# Designing a minibinder for ribosomal protein uS8

The target is small ribosomal subunit protein uS8 from Planctomycetota.

Target sequence: MHSDPIADMLTRIRNAGKARLNYVNIKKSKICMGVAKVLQNEGYVTGFETVDDGTGQGLIRIELKYTLDGMPAITEIKRVSKTGRRLYCSVDKLPYVMNGMGIAIVTTNKGVMTDGQCRKDKVSGEILCTVC

Starting binder: MIEKIYEEYKEIFEERREKMKKLGNAEALKQVDRIEERMKNAYSAMKSGKSATGSSGEDLTDSEFRRFYKRKLAIVEAIVEKAEEEKRRRRR

A model of the two together, with the target as the first chain:
């Protein structure tokens, strides 16, 4: 049993990017679906879909994005804090990633969203990861 | 200095947006718009000197801003090229 599905997701994305793969498969869960949606909306991935793998849980297939020179669109993607500690942040303490060039992905009671959306909606939550 | 980089960036993005509108790829255009929004916000933060250091206290140098800006442009260019190639393949 995995203890941190977000950490697993991010590791798979990083490894697929290093290998210059077009797609990466992620175990389906509501929180991983939310992260994938934010990545798509913010232009870090081309898109994603669900795939039935016969297990009942299913997979998220993410289409990765690269420059013409073959560099991944995701420069860095990091899991925030340790998996055994939840990092809850009030909206006024959410970090800016690279002065706003990047994003923090936050899970809230209203869904998974960016730090920017959290500030607009005045919603606090748990920081899952950062992306630049 | 960063103003000149930003103005050059704006011109390139406007050209790319026009190409995307002609290609009719709404999802790709939306992604380009999101990238532009983040770059505009980061520029404004650096120019004002206010919320630019709201987390770690790290300031972007002009050269770091240049590097991030060029990386984001390279991604936008790849989005445009993919959309153009897909349209060429579908023409008769």
């Amino acid at each position: 049993m995995h203890s941190d599905p977000i950490a697993d997701m991010l590791t798979r994305i990083r490894n697929a990017g290093k290998a210059r793969l077009n797609y990466v498969n992620i175990k389906k869960s509501k929180i991983c679906m939310g992260v994938a949606k934010v990545l798509q909306n913010e232009g870090y991935v081309t898109g994603f879909e669900t795939v039935d793998d016969g297990t009942g849980q299913g997979l998220i297939r993410i289409e990765l994005k690269y420059t013409l020179d073959g560099m991944p669109a995701i420069t860095e993607i990091k899991r925030v804090s340790k998996t055994g500690r939840r990092l809850y942040c009030s909206v006024d303490k959410l970090p800016y990633v690279m002065n706003g060039m990047g994003i923090a992905i936050v899970t809230t009671n209203k869904g998974v969203m960016t730090d920017g959306q959290c500030r607009k909606d005045k919603v606090s939550g748990e920081i899952l990861c950062t992306v630049c | 200095m960063i103003e000149k980089i930003y103005e050059e960036y704006k011109e390139i993005f406007e050209e790319r947006r026009e190409k995307m509108k002609k290609l009719g790829n709404a999802e790709a255009l939306k992604q380009v718009d999101r990238i532009e929004e983040r770059m505009k916000n980061a520029y404004s933060a650096m120019k004002s000197g206010k919320s630019a250091t709201g987390s770690s206290g790290e300031d972007l140098t002009d050269s770091e801003f240049r590097r991030f800006y060029k990386r984001k442009l390279a991604i936008v260019e790849a989005i445009v090229e993919k959309a153009e190639e897909e349209k060429r393949r579908r023409r008769r």

Every structure and outcome described here comes from computational prediction, not measurement.

## Q31L

The binder's Gln31, in helix 2, hydrogen-bonds to the target's Lys65 and the backbone of Gln40 and Val45, and rests against Gly43. With Q31L, the modelled interface deteriorates. Leucine only grazes target Asn41 and Gly43, and binder Ile79 loses contact with Lys65. The site probably needs the hydrogen bonds that a hydrocarbon side chain cannot supply. The starting design remains the current lead.

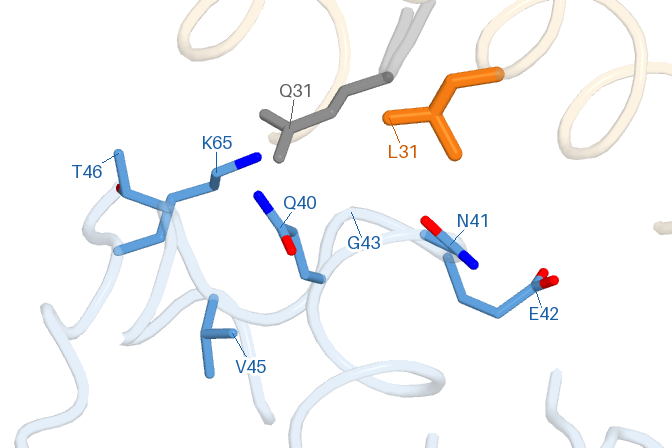
Q31L near target Gln40, Gly43, Val45 and Lys65, with the old side chain gray, the new one orange and target residues blue. Throughout, dashed lines are the polar contacts of just the one model drawn; the discussion ignores those that don't recur across predictions.

## R34Y and A78S

Binder Arg34 forms a salt bridge with the target's Glu42, while Ala78, in helix 4, sits against target Thr67 and Leu68. The modelled interface deteriorates sharply, and the pair is dropped. The binder can no longer be placed with confidence, so there are no reliable contacts to show which mutation is responsible.

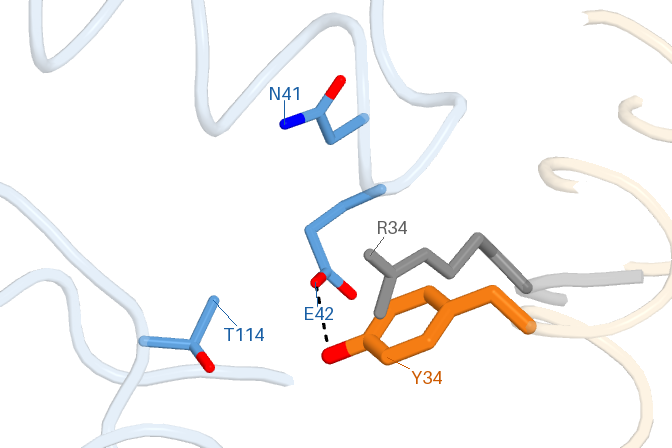
R34Y beside target Asn41, Glu42 and Thr114.

## A45V and S51A

Ala45, in the binder's helix 2, just brushes target Asn99, and Ser51, in helix 3, has no consistent partner. The modelled interface holds steady, so neither mutation is kept. Valine reaches target Tyr96 and Asn99, binder Ala42 picks up target Gly100, and Ala51 stays uninvolved. The added packing brings no evident benefit.

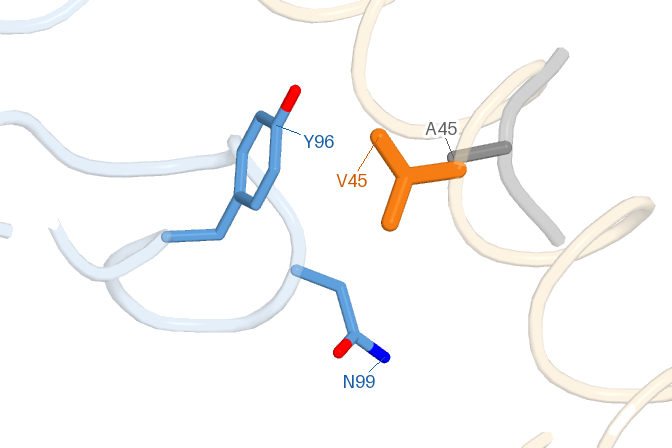
A45V with target Tyr96 and Asn99.

## R71F

In helix 4, binder Arg71 donates a hydrogen bond to the backbone of target Pro72. R71F improves the modelled interface, and this variant becomes the current lead. The ring lies against target Thr67 and Ala73, while binder Ala42 gains contact with target Asn99. The methyl groups of threonine and alanine plausibly suit a nonpolar ring better than a flexible, charged side chain.

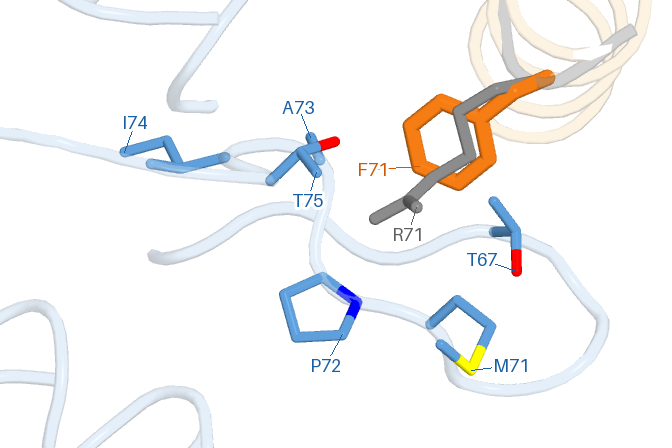
R71F among target Thr67, Pro72, Ala73 and Thr75.

## A74E and A78L

Both binder alanines touch the target's Thr67, and Ala78 also meets Leu68. Replacing them makes the modelled interface deteriorate badly, and the current lead stands. Leu78 keeps the same partners, but Glu74 lands near the target's negatively charged Asp69. Despite some new contacts elsewhere, binder Lys30 and Gln31 lose hydrogen bonds to target Asn41 and Val45, respectively. Charge repulsion, extra bulk or both could be responsible.

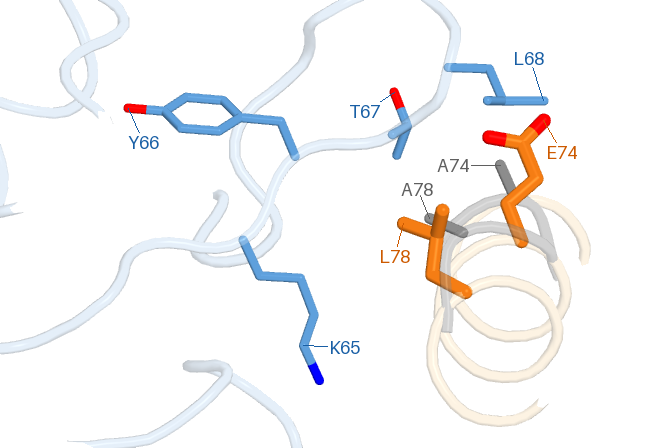
A74E and A78L beside target Thr67 and Leu68.

## R34A and I75V

Binder Arg34 pairs with target Glu42 but also lies near the positive Lys120. Binder Ile75 rests on target Thr67 and Ala73. The modelled interface is essentially unchanged, and the pair is not adopted. Ala34 still touches Glu42, and Val75 retains only Ala73. The salt bridge seems dispensable, perhaps because removing arginine also relieves repulsion.

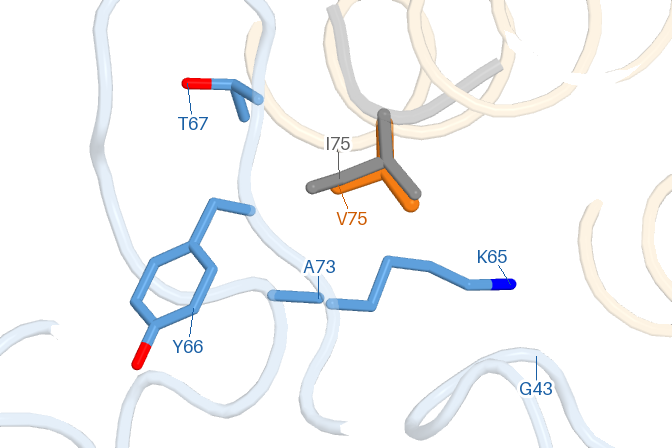
I75V near target Thr67 and Ala73.

## A45I and M46L

Binder Ala45 makes glancing contact with target Asn99, and neighbouring Met46 leans on the same residue. Here the modelled interface improves, and both mutations join the current lead. Ile45 packs against target Tyr96 and Asn99, Leu46 keeps Asn99, and binder Asp59 gains a hydrogen bond to it, although binder Arg38 lets go of target Met101. The branched side chains may fit this loop more snugly. Valine reached the same partners without a gain, so either isoleucine's extra carbon or Leu46 could matter.

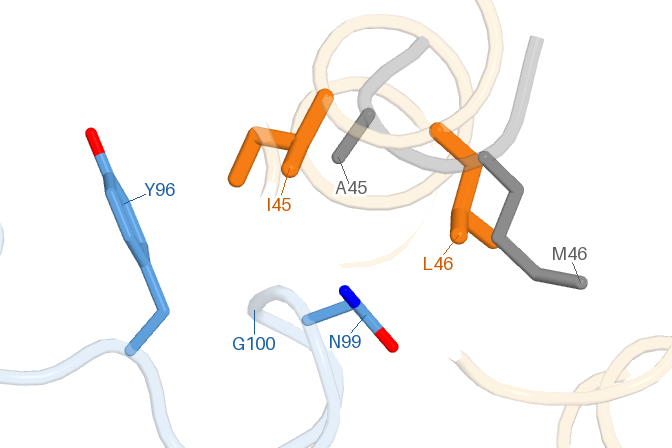
A45I and M46L against target Tyr96, Asn99 and Gly100.

## E37I and K82I

Binder Glu37 makes a salt bridge with target Lys120, and binder Lys82 makes another with target Glu63 while touching Thr46. The modelled interface deteriorates, so both charged residues stay. Neither isoleucine finds a lasting partner. Losing complementary charges with no packing in return is the likely cost, though the share of each is unknown.

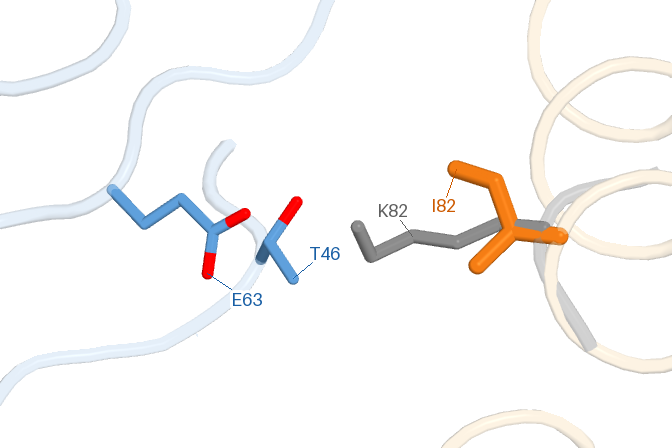
K82I near target Thr46 and Glu63.

## R38Y and G54E

The binder's Arg38 engages target Glu42 through a salt bridge and a backbone hydrogen bond, and lies against Tyr44. Binder Gly54 skims target Lys93, Pro95 and Tyr96. This variant's modelled interface deteriorates severely, and it is discarded. No dependable binding arrangement emerges. Tyrosine cannot replace the salt bridge, and glutamate may crowd a spot where glycine fits, but both explanations are conjecture.

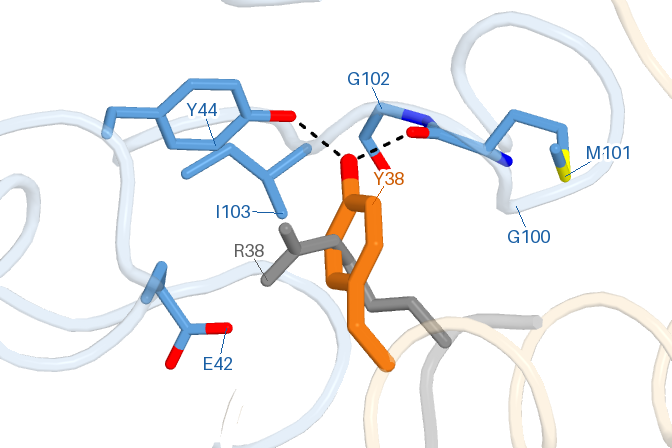
R38Y near target Glu42, Tyr44, Met101 and Ile103.

## I45V and F65M

Binder Ile45 contacts target Tyr96 and Asn99, while Phe65, in the binder's helix 4, presses on target Met101. Together, the mutations make the modelled interface deteriorate, leaving the current lead in place. Val45 keeps its partners, but Met65 scarcely reaches Met101. Losing the ring's broad contact is a plausible cause, though the shorter valine may contribute.

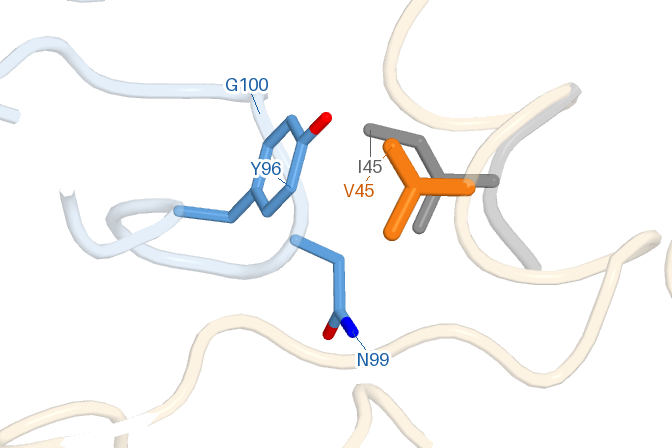
I45V beside target Tyr96, Asn99 and Gly100.

## E81R

Glu81, in the binder's helix 4, lies against target Leu68. Reversing its charge leaves the modelled interface about the same, and glutamate is retained. Arginine touches Leu68 too, suggesting that the contact depends on the side chain's carbon stem more than its charged tip.

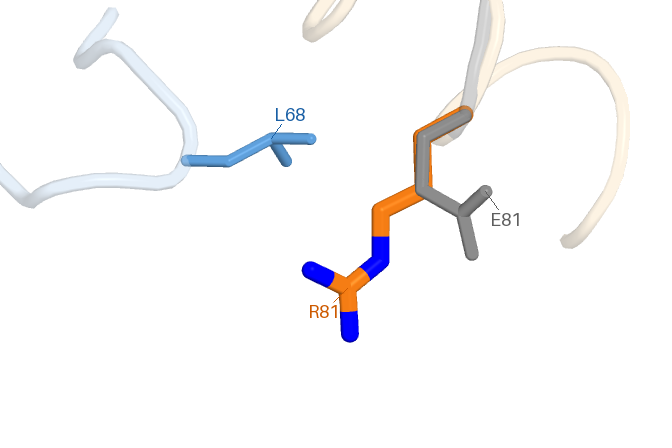
E81R next to target Leu68.

## A28F and E58K

Ala28, in the binder's helix 2, has no regular target contact, and Glu58, in a binder loop, only grazes target Asn99. The modelled interface improves, making this variant the current lead. Phe28 reaches target Thr46, which binder Lys82 releases, while Lys58 remains peripheral. Binder Arg38 regains its hydrogen bond to the target's Met101 backbone and adds packing against Ile103. The new aromatic contact is the more visible explanation, but the charge reversal could also help.

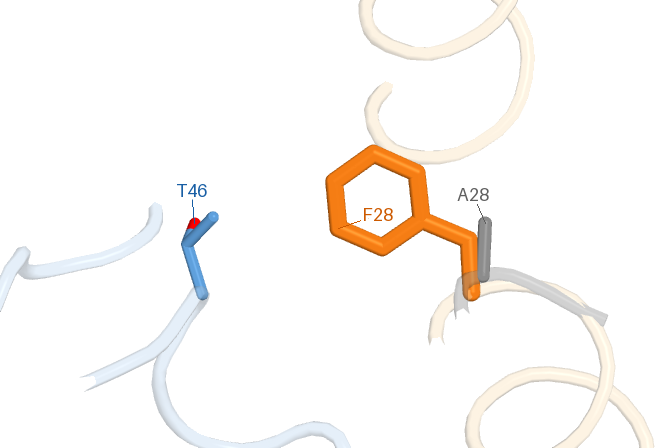
A28F beside target Thr46.

## R38I and D59K

Binder Arg38 now hydrogen-bonds to the backbone of target Glu42 and Met101, pairs with Glu42's charge and touches Tyr44 and Ile103. Binder Asp59 hydrogen-bonds to target Asn99. The modelled interface deteriorates steeply, and neither mutation survives. Ile38 merely rests on Glu42, Lys59 hardly meets Asn99, and binder Phe28 and Lys30 lose their target partners. Packing gained elsewhere apparently cannot replace the polar network.

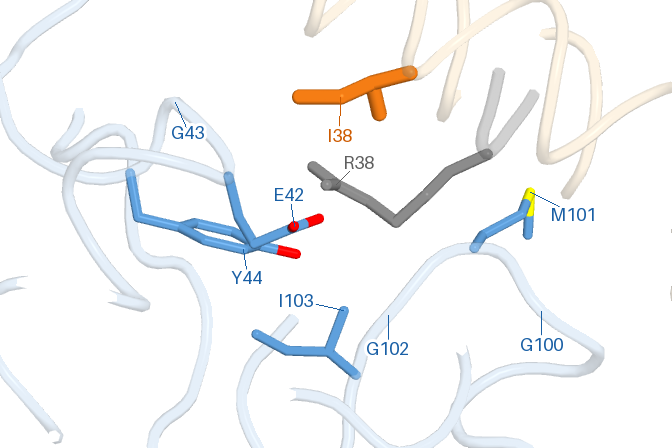
R38I among target Glu42, Tyr44, Met101 and Ile103.

## R38K and F71W

This variant changes binder Arg38, with its network around target Glu42 and Met101, and binder Phe71, which covers target Thr67, Ala73 and Thr75. The modelled interface deteriorates greatly, so the current lead is kept. Lys38 preserves only the salt bridge. Trp71 shifts to target Met71 and Thr75 and hydrogen-bonds to the Ala73 backbone, while binder Phe28 and Lys30 again disengage. Positive charge alone may be insufficient at position 38, although the larger ring could also displace the binder.

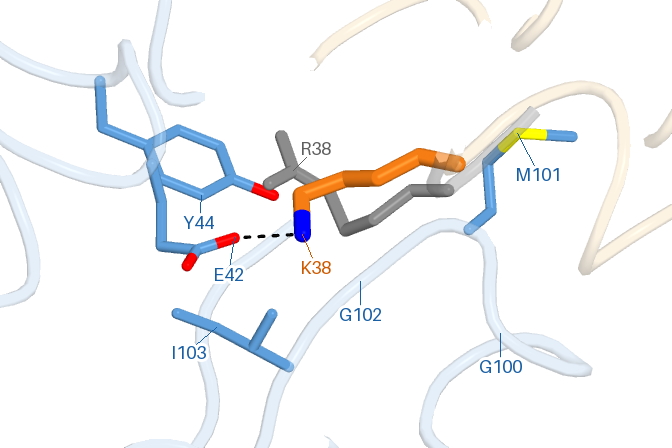
R38K near target Glu42, Tyr44, Met101 and Ile103.

## F65Y

Binder Phe65 sits against target Met101, and this mutation adds just a hydroxyl group. The modelled interface deteriorates, and phenylalanine stays. Tyrosine still contacts Met101, joined by binder Met39, but binder Asp59 and the Leu60 backbone lose their hydrogen bonds to target Asn99. Accommodating the hydroxyl may nudge that binder loop out of position.

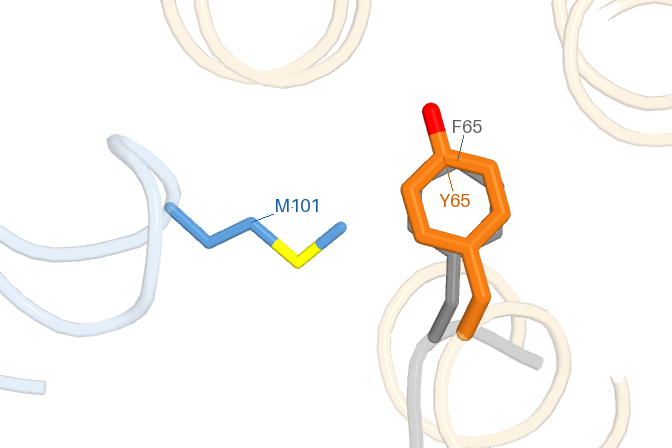
F65Y against target Met101.

## Q31Y and L46S

Binder Gln31 now hydrogen-bonds to the target's Lys65 and the backbone of Gln40 and Thr46, while binder Leu46 touches target Asn99. A large deterioration of the modelled interface follows, and the pair is set aside. The binder's placement becomes too uncertain to interpret. As with leucine earlier, losing glutamine's amide may hurt, but serine also removes nonpolar bulk at position 46.

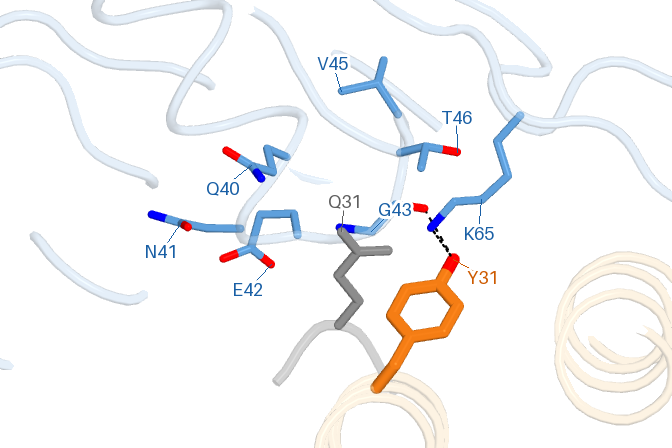
Q31Y among target Gln40, Gly43, Thr46 and Lys65.

## R34A and I75V on the updated lead

In the current lead, binder Arg34 still pairs with target Glu42, and binder Ile75 touches target Thr67 and Ala73. Once again the modelled interface shows no real change, and the mutations are not carried forward. Ala34 keeps contact with Glu42 and Val75 with Ala73, supporting the idea that both positions tolerate smaller side chains.

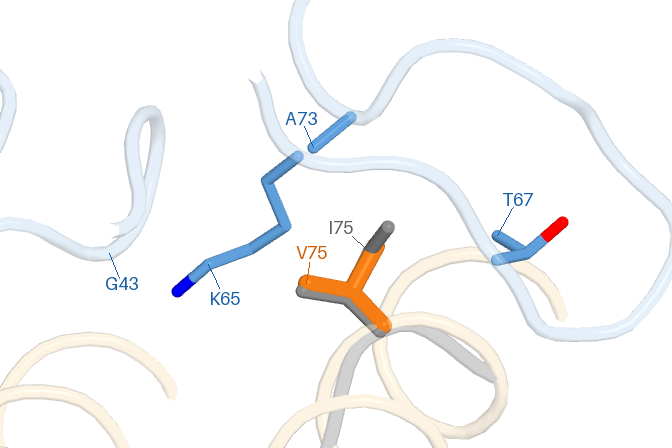
I75V with target Lys65, Thr67 and Ala73.

## The final design

The best design overall carries A28F, A45I, M46L, E58K and R71F. Its modelled interface is confidently predicted and greatly improved over the start.

Final binder: MIEKIYEEYKEIFEERREKMKKLGNAEFLKQVDRIEERMKNAYSILKSGKSATGSSGKDLTDSEFRRFYKFKLAIVEAIVEKAEEEKRRRRR

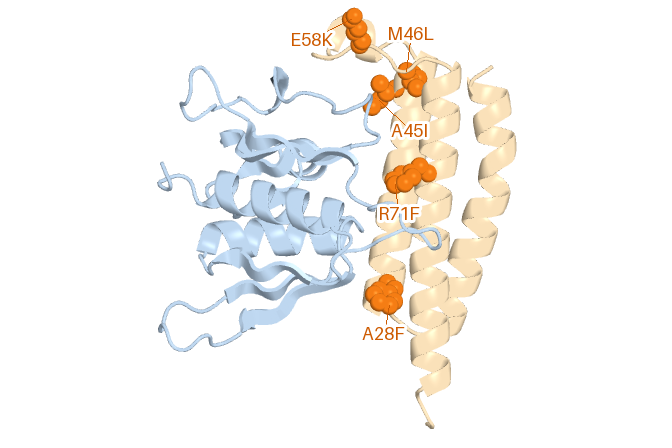
The final complex, with the target pale blue, the binder pale orange and mutated side chains as orange spheres.

## What this target wants

The predictions favor polar anchors on the binder's helix 2: Gln31 for the target's Lys65 and the backbone near Gln40, and Arg38 for Glu42 and the Met101 backbone. Every replacement of Arg38 fares far worse, though each comes with a second mutation. Keeping the salt bridges from binder Glu37 and Lys82 is also favored.

Around these anchors, the models prefer well-fitted nonpolar side chains. Binder Phe71 suits the target's Thr67 and Ala73 patch, and is the only gain traced to a single mutation. Binder Phe65 suits target Met101, where even tyrosine does worse. With evidence only from paired mutations, binder Ile45 and Leu46 appear to suit the target's Tyr96 and Asn99 loop, and binder Phe28 its Thr46. Binder positions 34 and 75 tolerate trimming, and position 81 accepts either charge.

The predictions argue against trading the polar anchors for hydrophobic bulk, disturbing the hydrogen bonds to target Asn99, or replacing the small alanines at binder positions 74 and 78 with larger residues that bring negative charge near target Asp69.